The target was a GOLD domain-containing protein from Flavobacteriaceae.

Target sequence: MKKYLLACLATLLLSCSVNDDDSLSSYQTLLPIESVDIPDTFELGEIYTITLFYIKPTNCHSFSDIYYSKDQNERTVSIISTVYTNTNCYEINATTEASFNFKATDPGVYKFMFWNGKDENNEDIYLNYDIPVIE

Starting minibinder sequence: DNPLYEQLSPAEQAELEREAELKRPEIVAGLEEGQPYFRIRFSDKVARVRASLNDNGDIELYVLGILDAKKRQ

The predicted pose of the binder on its target:
């Protein structure tokens, strides 16, 4: 005699989901770049890894993406972080890094502007690098 | 949740949206290249945004930073 069918039905009906899908509340913001590793020059058509060093302020900050916008020869760069708001957040100030690849496709000089936060007057600070392209 | 956008007045929100629409060709070109980040000047401010297109082709913005336009003395 097969009695397995009754046991399977009984156990499946007890699996009541009381776990609300508590989506983490979050928003995104820019984090300052503390320093960079970038070449002094580019060779036209070559690919370079540019490394950004930044501080993760709390355990609630998670790397999301690199803010990268171009306007002519200018490149403005920052760190995009997700910030979770429905958990316990505490200060960690962890130094970390992110990197991206860059290909120099135009002759002349690239101006990289790495956002370094705001000064005491709430004005933006940039780490500026003028990188000439050779050949 | 888009808290920096929500800090803008309704008039500033409308100006940002109008200025974004004026940049539509640049935004579409950037999105096609996988470059969704832009600066948009509106009033005496600059917004640093992530842009996307919704199903209707409308530009949607996530405001990552609002910077005052620099003044040189």
């Amino acid at each position: 005699m097969k009695k397995y069918l009754l046991a399977c039905l009984a156990t499946l009906l007890l699996s009541c989901s009381v776990n609300d899908d508590d989506s983490l509340s979050s928003y995104q913001t820019l984090l300052p770049i503390e320093s960079v590793d970038i070449p002094d020059t580019f060779e036209l058509g070559e690919i370079y890894t540019i490394t950004l060093f930044y501080i993760k302020p709390t355990n609630c900050h998670s790397f999301s993406d690199i803010y990268y916008s171009k306007d002519q020869n200018e490149r403005t760069v920052s760190i995009i972080s997700t910030v979770y708001t429905n958990t316990n957040c505490y200060e960690i100030n962890a130094t970390t890094e992110a990197s991206f690849n860059f290909k120099a496709t135009d002759p002349g000089v690239y101006k990289f502007m790495f956002w370094n936060g705001k000064d005491e007057n709430n004005e933006d600070i940039y780490l500026n690098y003028d990188i000439p392209v050779i050949e | 949740d888009n808290p920096l956008y929500e800090q803008l007045s309704p008039a500033e929100q409308a100006e940002l949206e109008r200025e974004a629409e004026l940049k539509r060709p640049e935004i579409v070109a950037g999105l096609e290249e996988g470059q969704p980040y832009f600066r948009i000047r509106f009033s005496d401010k600059v917004a640093r945004v992530r842009a996307s297109l919704n199903d209707n082709g409308d530009i949607e913005l996530y405001v990552l930073g609002i910077l005052d336009a620099k003044k040189r003395q």

No experiments stand behind these structures or binding outcomes; all are computed predictions.

## Variant 1: D1L/Q35Y/R39F

D1L/Q35Y/R39F was predicted to render the binder far less potent than the starting design, which remained the reference. Binder Asp1 had grazed target Ser26 and Tyr27, Gln35 target Lys70, and Arg39 target Tyr67 and Asp71. The variant could not be placed reliably, which such light contacts do not explain.

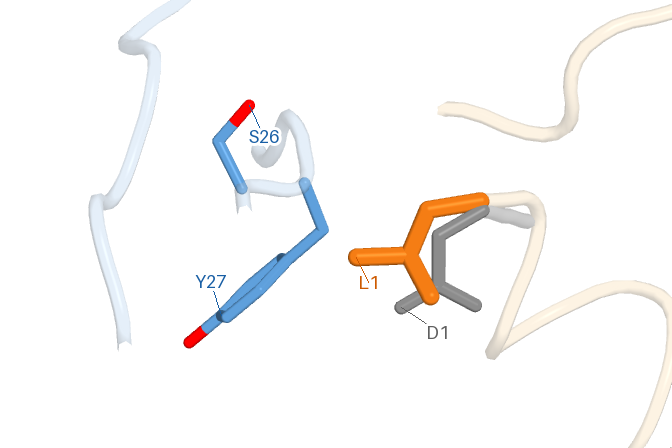
D1L overlaid on the reference pose, with the old side chain gray, the new one orange, and target Ser26 and Tyr27 blue. Each close-up shows one of several predicted models, with close polar atoms joined by dashes; the text follows the consensus of the predictions, so the two can differ.

## Variant 2: R50P/L67V

R50P/L67V was flagged as probably far looser than the reference, with no dependable modeled pose. Binder Arg50 had hydrogen-bonded to target Gln28, and Leu67 had rested against target Asp124. Proline lacks a backbone NH and may have disrupted strand 2, although its effect was not isolated.

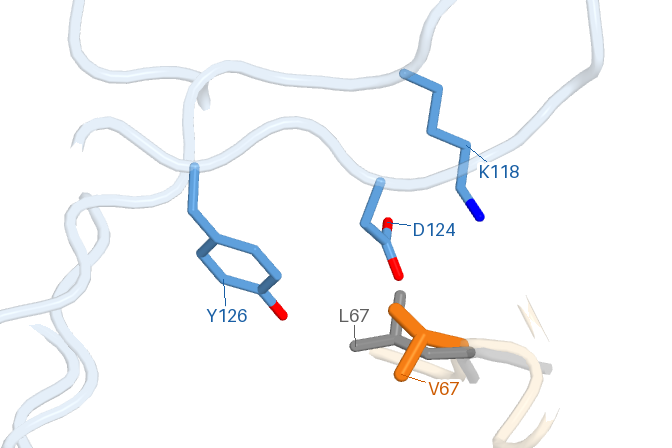
L67V overlaid on the reference pose, with target Lys118, Asp124 and Tyr126.

## Variant 3: Y37V/R39D/G65Y

The binder bearing Y37V/R39D/G65Y greatly underperformed the reference in the prediction and had no convincing pose. Binder Tyr37, on strand 1, had hydrogen-bonded to target Asp65 and lain against target Tyr67 and Ile80. Valine probably could not replace it, though the charge reversal at 39 or new bulk near target Leu30 could also have mattered.

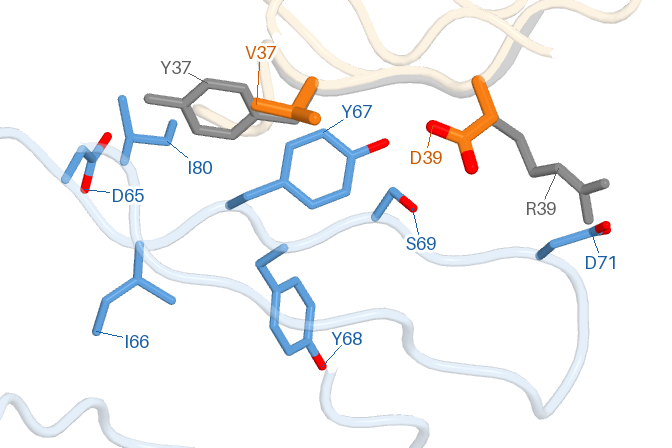
Y37V/R39D overlaid on the reference pose, with target Asp65, Tyr67, Asp71 and Ile80.

## Variant 4: R39N/S43D

Modeling suggested that R39N/S43D greatly loosened binding versus the reference, leaving the placement uncertain. Binder Arg39 had only brushed the target, and loop residue Ser43 had no consistent partner, so the contacts offer little explanation.

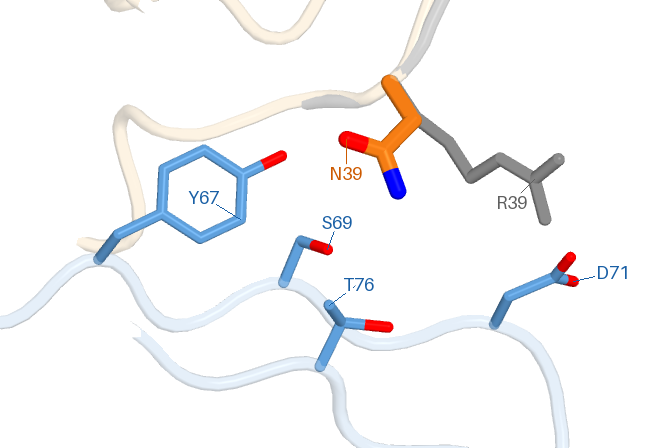
R39N overlaid on the reference pose, with target Tyr67, Asp71 and Thr76.

## Variant 5: R39K/L67F

The R39K/L67F variant was predicted to be a far better binder than the reference. On strand 1, Lys39 replaced arginine's glancing contacts with a hydrogen bond and packing against target Thr76. On strand 3, Phe67 kept leucine's contact with target Asp124 and also reached target Leu30 and Trp115, nonpolar side chains that plausibly suit an aromatic ring. Either mutation could have driven the gain, and both were carried into the new reference.

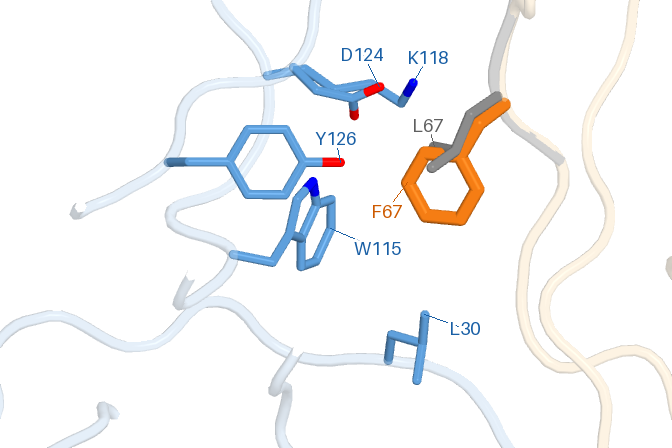
L67F with target Leu30, Trp115 and Asp124.

## Variant 6: G30A/D68N

G30A/D68N was expected to make the binder far less potent than the reference, and no trustworthy pose emerged. Neither binder Gly30, in helix 2, nor Asp68, in strand 3, had steadily engaged the target, so lost contacts do not account for this.

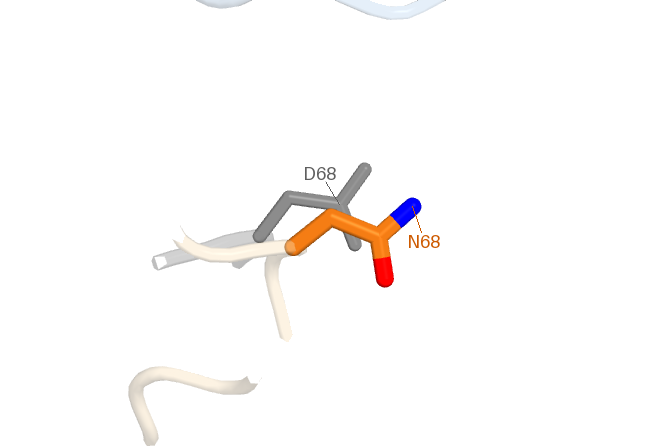
D68N overlaid on the reference pose, with no target residue close enough to draw.

## Variant 7: E26D/L64I

The prediction flagged E26D/L64I as far looser than the reference. Binder Leu64, on strand 3, had nestled among target Gln28, Leu30, Tyr67 and Ile80. Isoleucine gained target Thr29 but lost Gln28 and Tyr67, suggesting that branching nearer the backbone fitted poorly. Binder Asp26 also lost a faint contact with target Lys70, and a new contact between binder Phe67 and target Lys118 did not compensate.

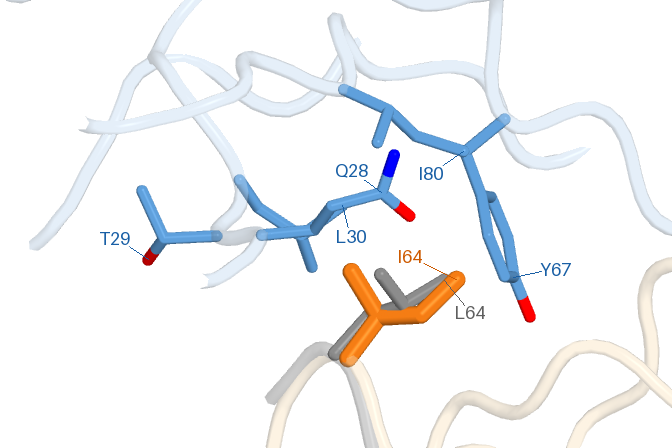
L64I with target Gln28, Thr29, Leu30, Tyr67 and Ile80.

## Variant 8: D1L/Y37F

The binder bearing D1L/Y37F fell far below the reference in the model and could not be positioned with confidence. Phenylalanine kept the ring of binder Tyr37 but lacked its hydroxyl, the likely partner of target Asp65. That loss may have mattered, but so may D1L, near target Ser26, which also appeared in variant 1.

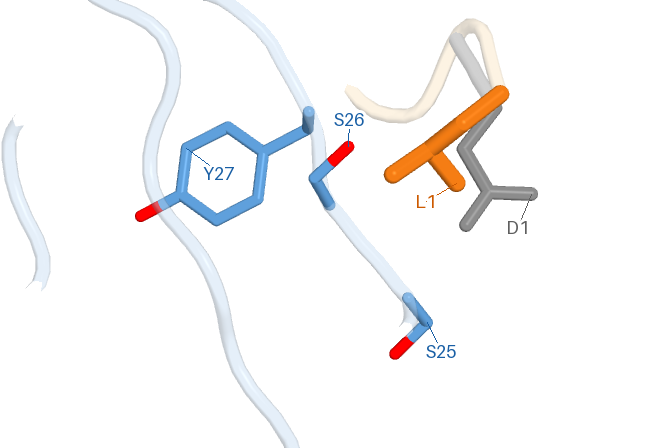
D1L overlaid on the reference pose, with target Ser25, Ser26 and Tyr27.

## Variant 9: K39Q/L64K/R72V

Modeling suggested that K39Q/L64K/R72V sharply weakened binding versus the reference, with no reliable complex. L64K put a charge where leucine had met target Leu30 and Ile80, probably a costly place to bury one. The binder also gave up Lys39, the partner of target Thr76, and Arg72, which had skimmed target Met113 and Tyr126.

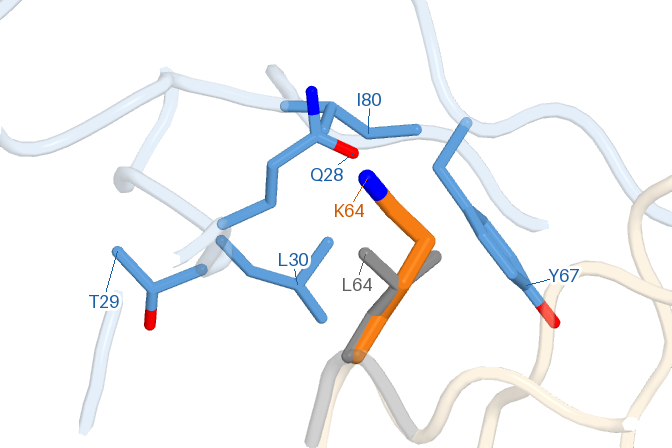
L64K overlaid on the reference pose, with target Leu30, Tyr67 and Ile80.

## Variant 10: D1S/S43T/R48F

The D1S/S43T/R48F variant was a better predicted binder than the reference. On strand 2, Phe48 gave up arginine's hydrogen bond and packing with target Tyr126, kept target Leu30 and Tyr67, and added Thr76. A neutral ring may suit this largely nonpolar patch better than a charge. Binder Ser1 gained a hydrogen bond to the backbone of target Ser26, while position 43 still had no steady partner. The contributions were not separated, and all three mutations entered the reference.

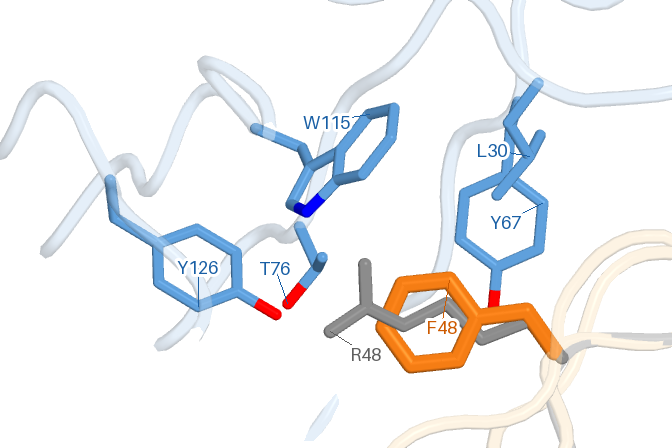
R48F with target Leu30, Tyr67, Thr76 and Tyr126.

## Variant 11: G30A/D68N

G30A/D68N was predicted to render the binder more potent than the reference, and both mutations were kept. Unlike the unengaged aspartate, binder Asn68 hydrogen-bonded to the backbone of target Asn121 and lay against target Asn122, pairing with it backbone to backbone. Removing a negative charge may have eased the approach to this acidic stretch, though binder Ala30, without steady contacts, could have helped indirectly.

Binder Lys39 also gained a backbone hydrogen bond to target Tyr67, and Phe67 reached target Lys118. The same pair had fared badly in variant 6, so its effect evidently depended on the surrounding sequence.

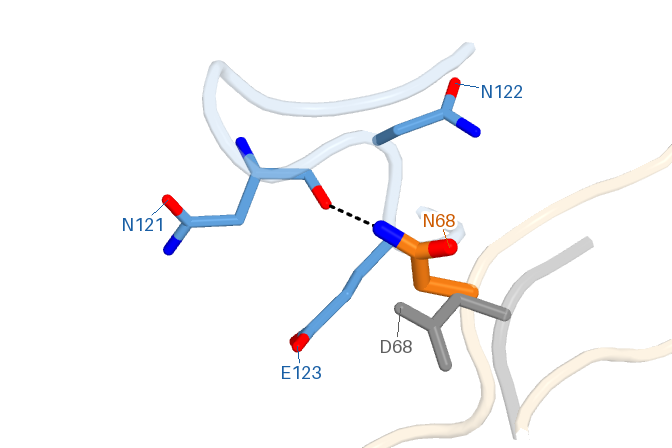
D68N with target Asn121, Asn122 and Glu123.

## Variant 12: F48L/N68E

The binder bearing F48L/N68E was computed to underperform the reference by a wide margin. Binder Phe48 had by now also reached target Trp115, but leucine held only target Leu30 and Tyr67. Binder Glu68 lost asparagine's hydrogen bonds, perhaps repelled by nearby acids. The pose shifted, and strand 1 lost its hydrogen bonds to target Tyr67 and Thr76. New contacts, including a backbone bond from binder Ile66 to target Lys118, did not make up for this.

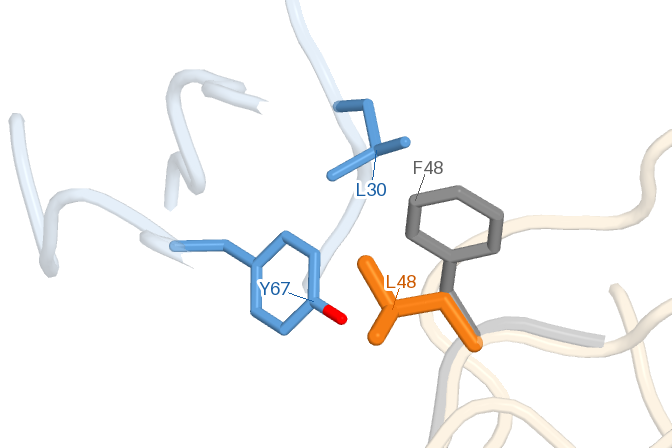
F48L with target Leu30 and Tyr67, the old binder overlaid on the new pose.

## Variant 13: F48S/L64V/F67L

Modeling suggested that F48S/L64V/F67L greatly loosened binding versus the reference, and it gave no credible pose. All three original side chains had gathered around target Leu30. Shrinking them together probably hollowed out the hydrophobic center of the interface.

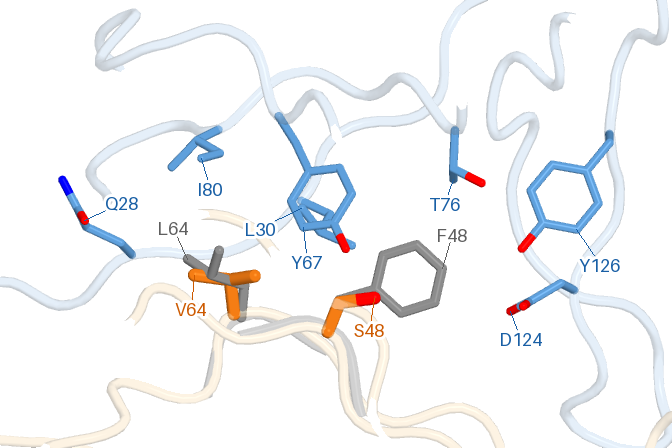
F48S/L64V overlaid on the reference pose, with target Leu30, Tyr67, Thr76 and Ile80.

## Variant 14: F67L/N68D

The F67L/N68D variant was a worse predicted binder than the reference. Binder Leu67 kept target Asp124 but lost Leu30, Trp115 and Lys118. Binder Asp68 traded the bonds to target Asn121 and Asn122 for a backbone bond to Asp124. Restoring these starting residues suggested that the ring, the neutral amide or both had been useful.

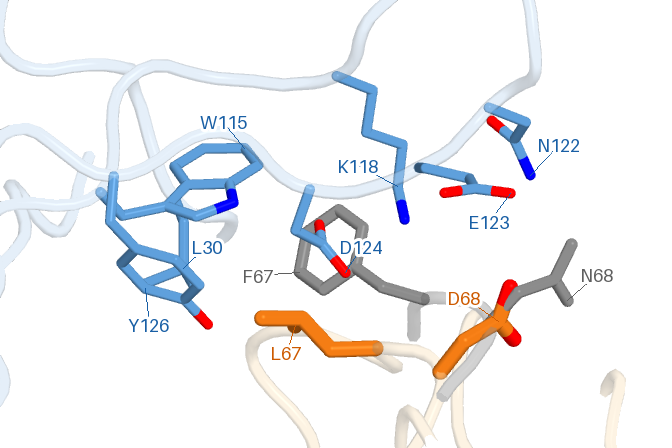
F67L/N68D with target Leu30, Trp115, Lys118, Asn122 and Asp124.

## Variant 15: F48V/L64K

F48V/L64K was expected to leave the binder far less potent than the reference, and its placement was unresolved. Binder Phe48 and Leu64 had both covered target Leu30 and Tyr67. Valine probably covered less of that patch, while lysine again brought a charge to it.

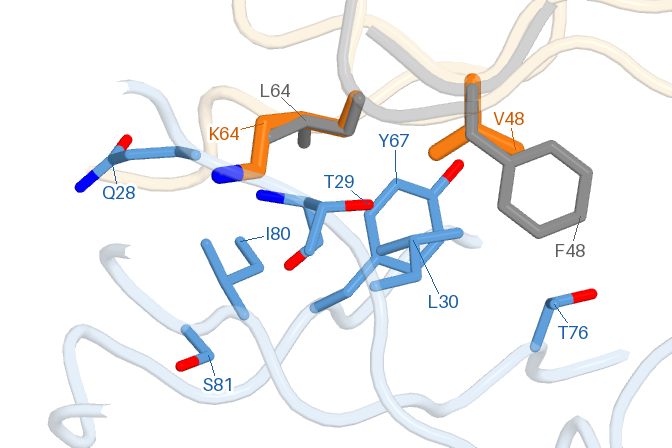
F48V/L64K overlaid on the reference pose, with target Leu30, Tyr67, Thr76 and Ile80.

## Variant 16: F67I/N68H

The prediction flagged F67I/N68H as looser than the reference. Like leucine, binder Ile67 reached only target Asp124, suggesting that hydrophobicity without the ring's reach was insufficient. Binder His68 merely grazed target Asn122, so lost hydrogen bonds may share the blame, despite a new backbone bond from binder Ile66 to target Lys118.

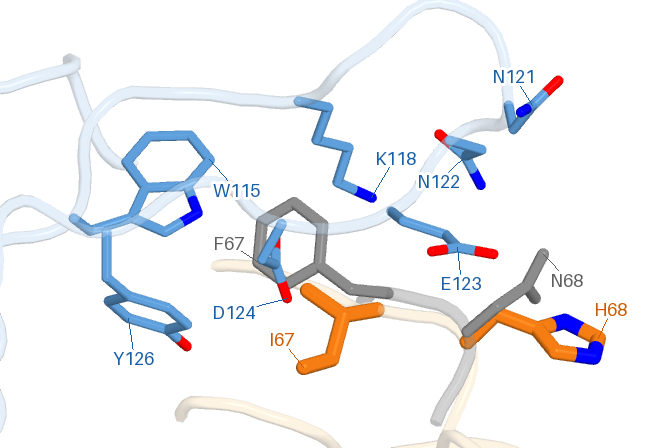
F67I/N68H with target Trp115, Lys118, Asn121, Asn122 and Asp124.

## Variant 17: V49A/Y62Q

The binder bearing V49A/Y62Q greatly underperformed the reference in the model. Binder Tyr62, on strand 3, had leaned on target Gln28 and hydrogen-bonded to its backbone. Glutamine still bonded to that residue but lost the packing, while binder position 49 stayed in faint contact with target Tyr67. Binder Ser1, Leu64 and Phe67 also lost contacts, so the ring may have steadied the wider interface, though V49A could have contributed.

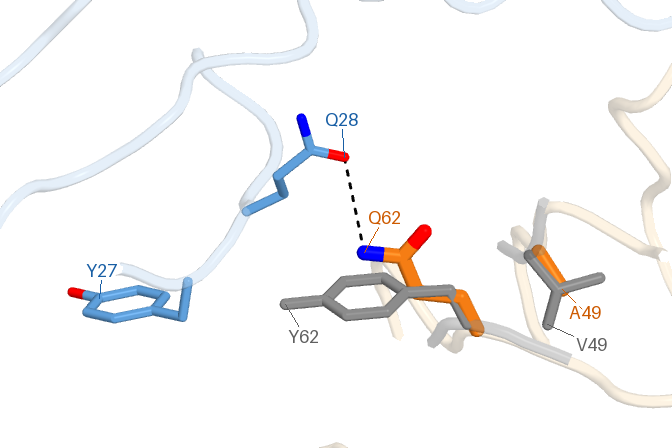
V49A/Y62Q with target Tyr27 and Gln28.

## Variant 18: F38I/K39R/F48L

The modeled complex suggested that F38I/K39R/F48L loosened binding sharply versus the reference. Binder Ile38 and Arg39 lost the backbone hydrogen bonds to target Tyr67, and arginine rested on that tyrosine instead of bonding to target Thr76. Binder Leu48 again missed target Thr76 and Trp115.

The pose shifted, as it had with F48L in variant 12, and binder Leu64 lost target Leu30 and Tyr67. New backbone bonds to target Lys118 and Asp124 did not compensate. The ring at 48 may help hold the pose, but it was never changed alone.

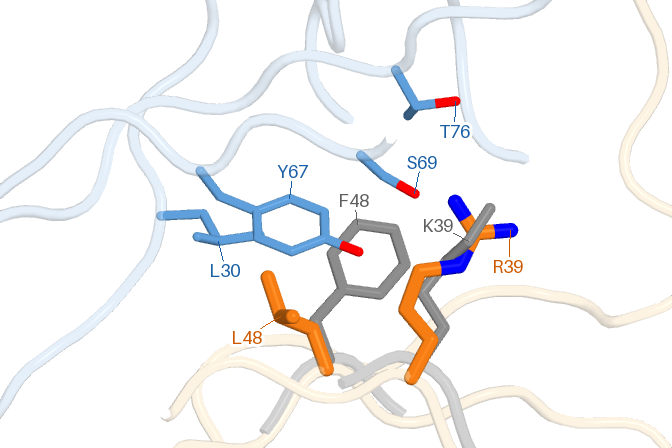
K39R/F48L with target Leu30, Tyr67, Ser69 and Thr76, the old binder overlaid on the new pose.

## The best design and what the predictions favored

Variant 11 was best overall, carrying D1S/G30A/R39K/S43T/R48F/L67F/D68N. Its interface was confidently modeled, and it was predicted to bind far better than the start.

Final sequence: SNPLYEQLSPAEQAELEREAELKRPEIVAALEEGQPYFKIRFTDKVAFVRASLNDNGDIELYVLGIFNAKKRQ

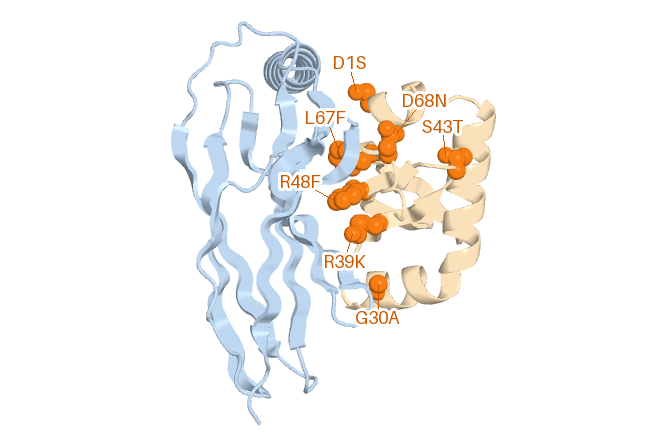
The final complex, with the target pale blue, the binder pale orange and the mutated side chains as orange spheres.

The predictions favored a hydrophobic center around target Leu30, Tyr67, Ile80 and Trp115, supplied by phenylalanines at binder positions 48 and 67 and leucine at 64. Around it, they favored side chains that both packed and hydrogen-bonded: Tyr37 at target Asp65, Lys39 at target Thr76, Tyr62 at target Gln28 and, in a suitable background, Asn68 at target Asn121 and Asn122. Further hydrogen bonds joined the backbone of binder residues 38 and 39 to target Tyr67, Ser1 to target Ser26, and Arg50 to target Gln28.

Because mutations always came in groups, these preferences remain inferences. On the binder, the predictions argued against smaller aliphatic residues at 48 or 67, charge or beta branching at 64, proline at 50, replacing the tyrosines at 37 or 62, and swapping an engaged Asn68 for an acid or histidine.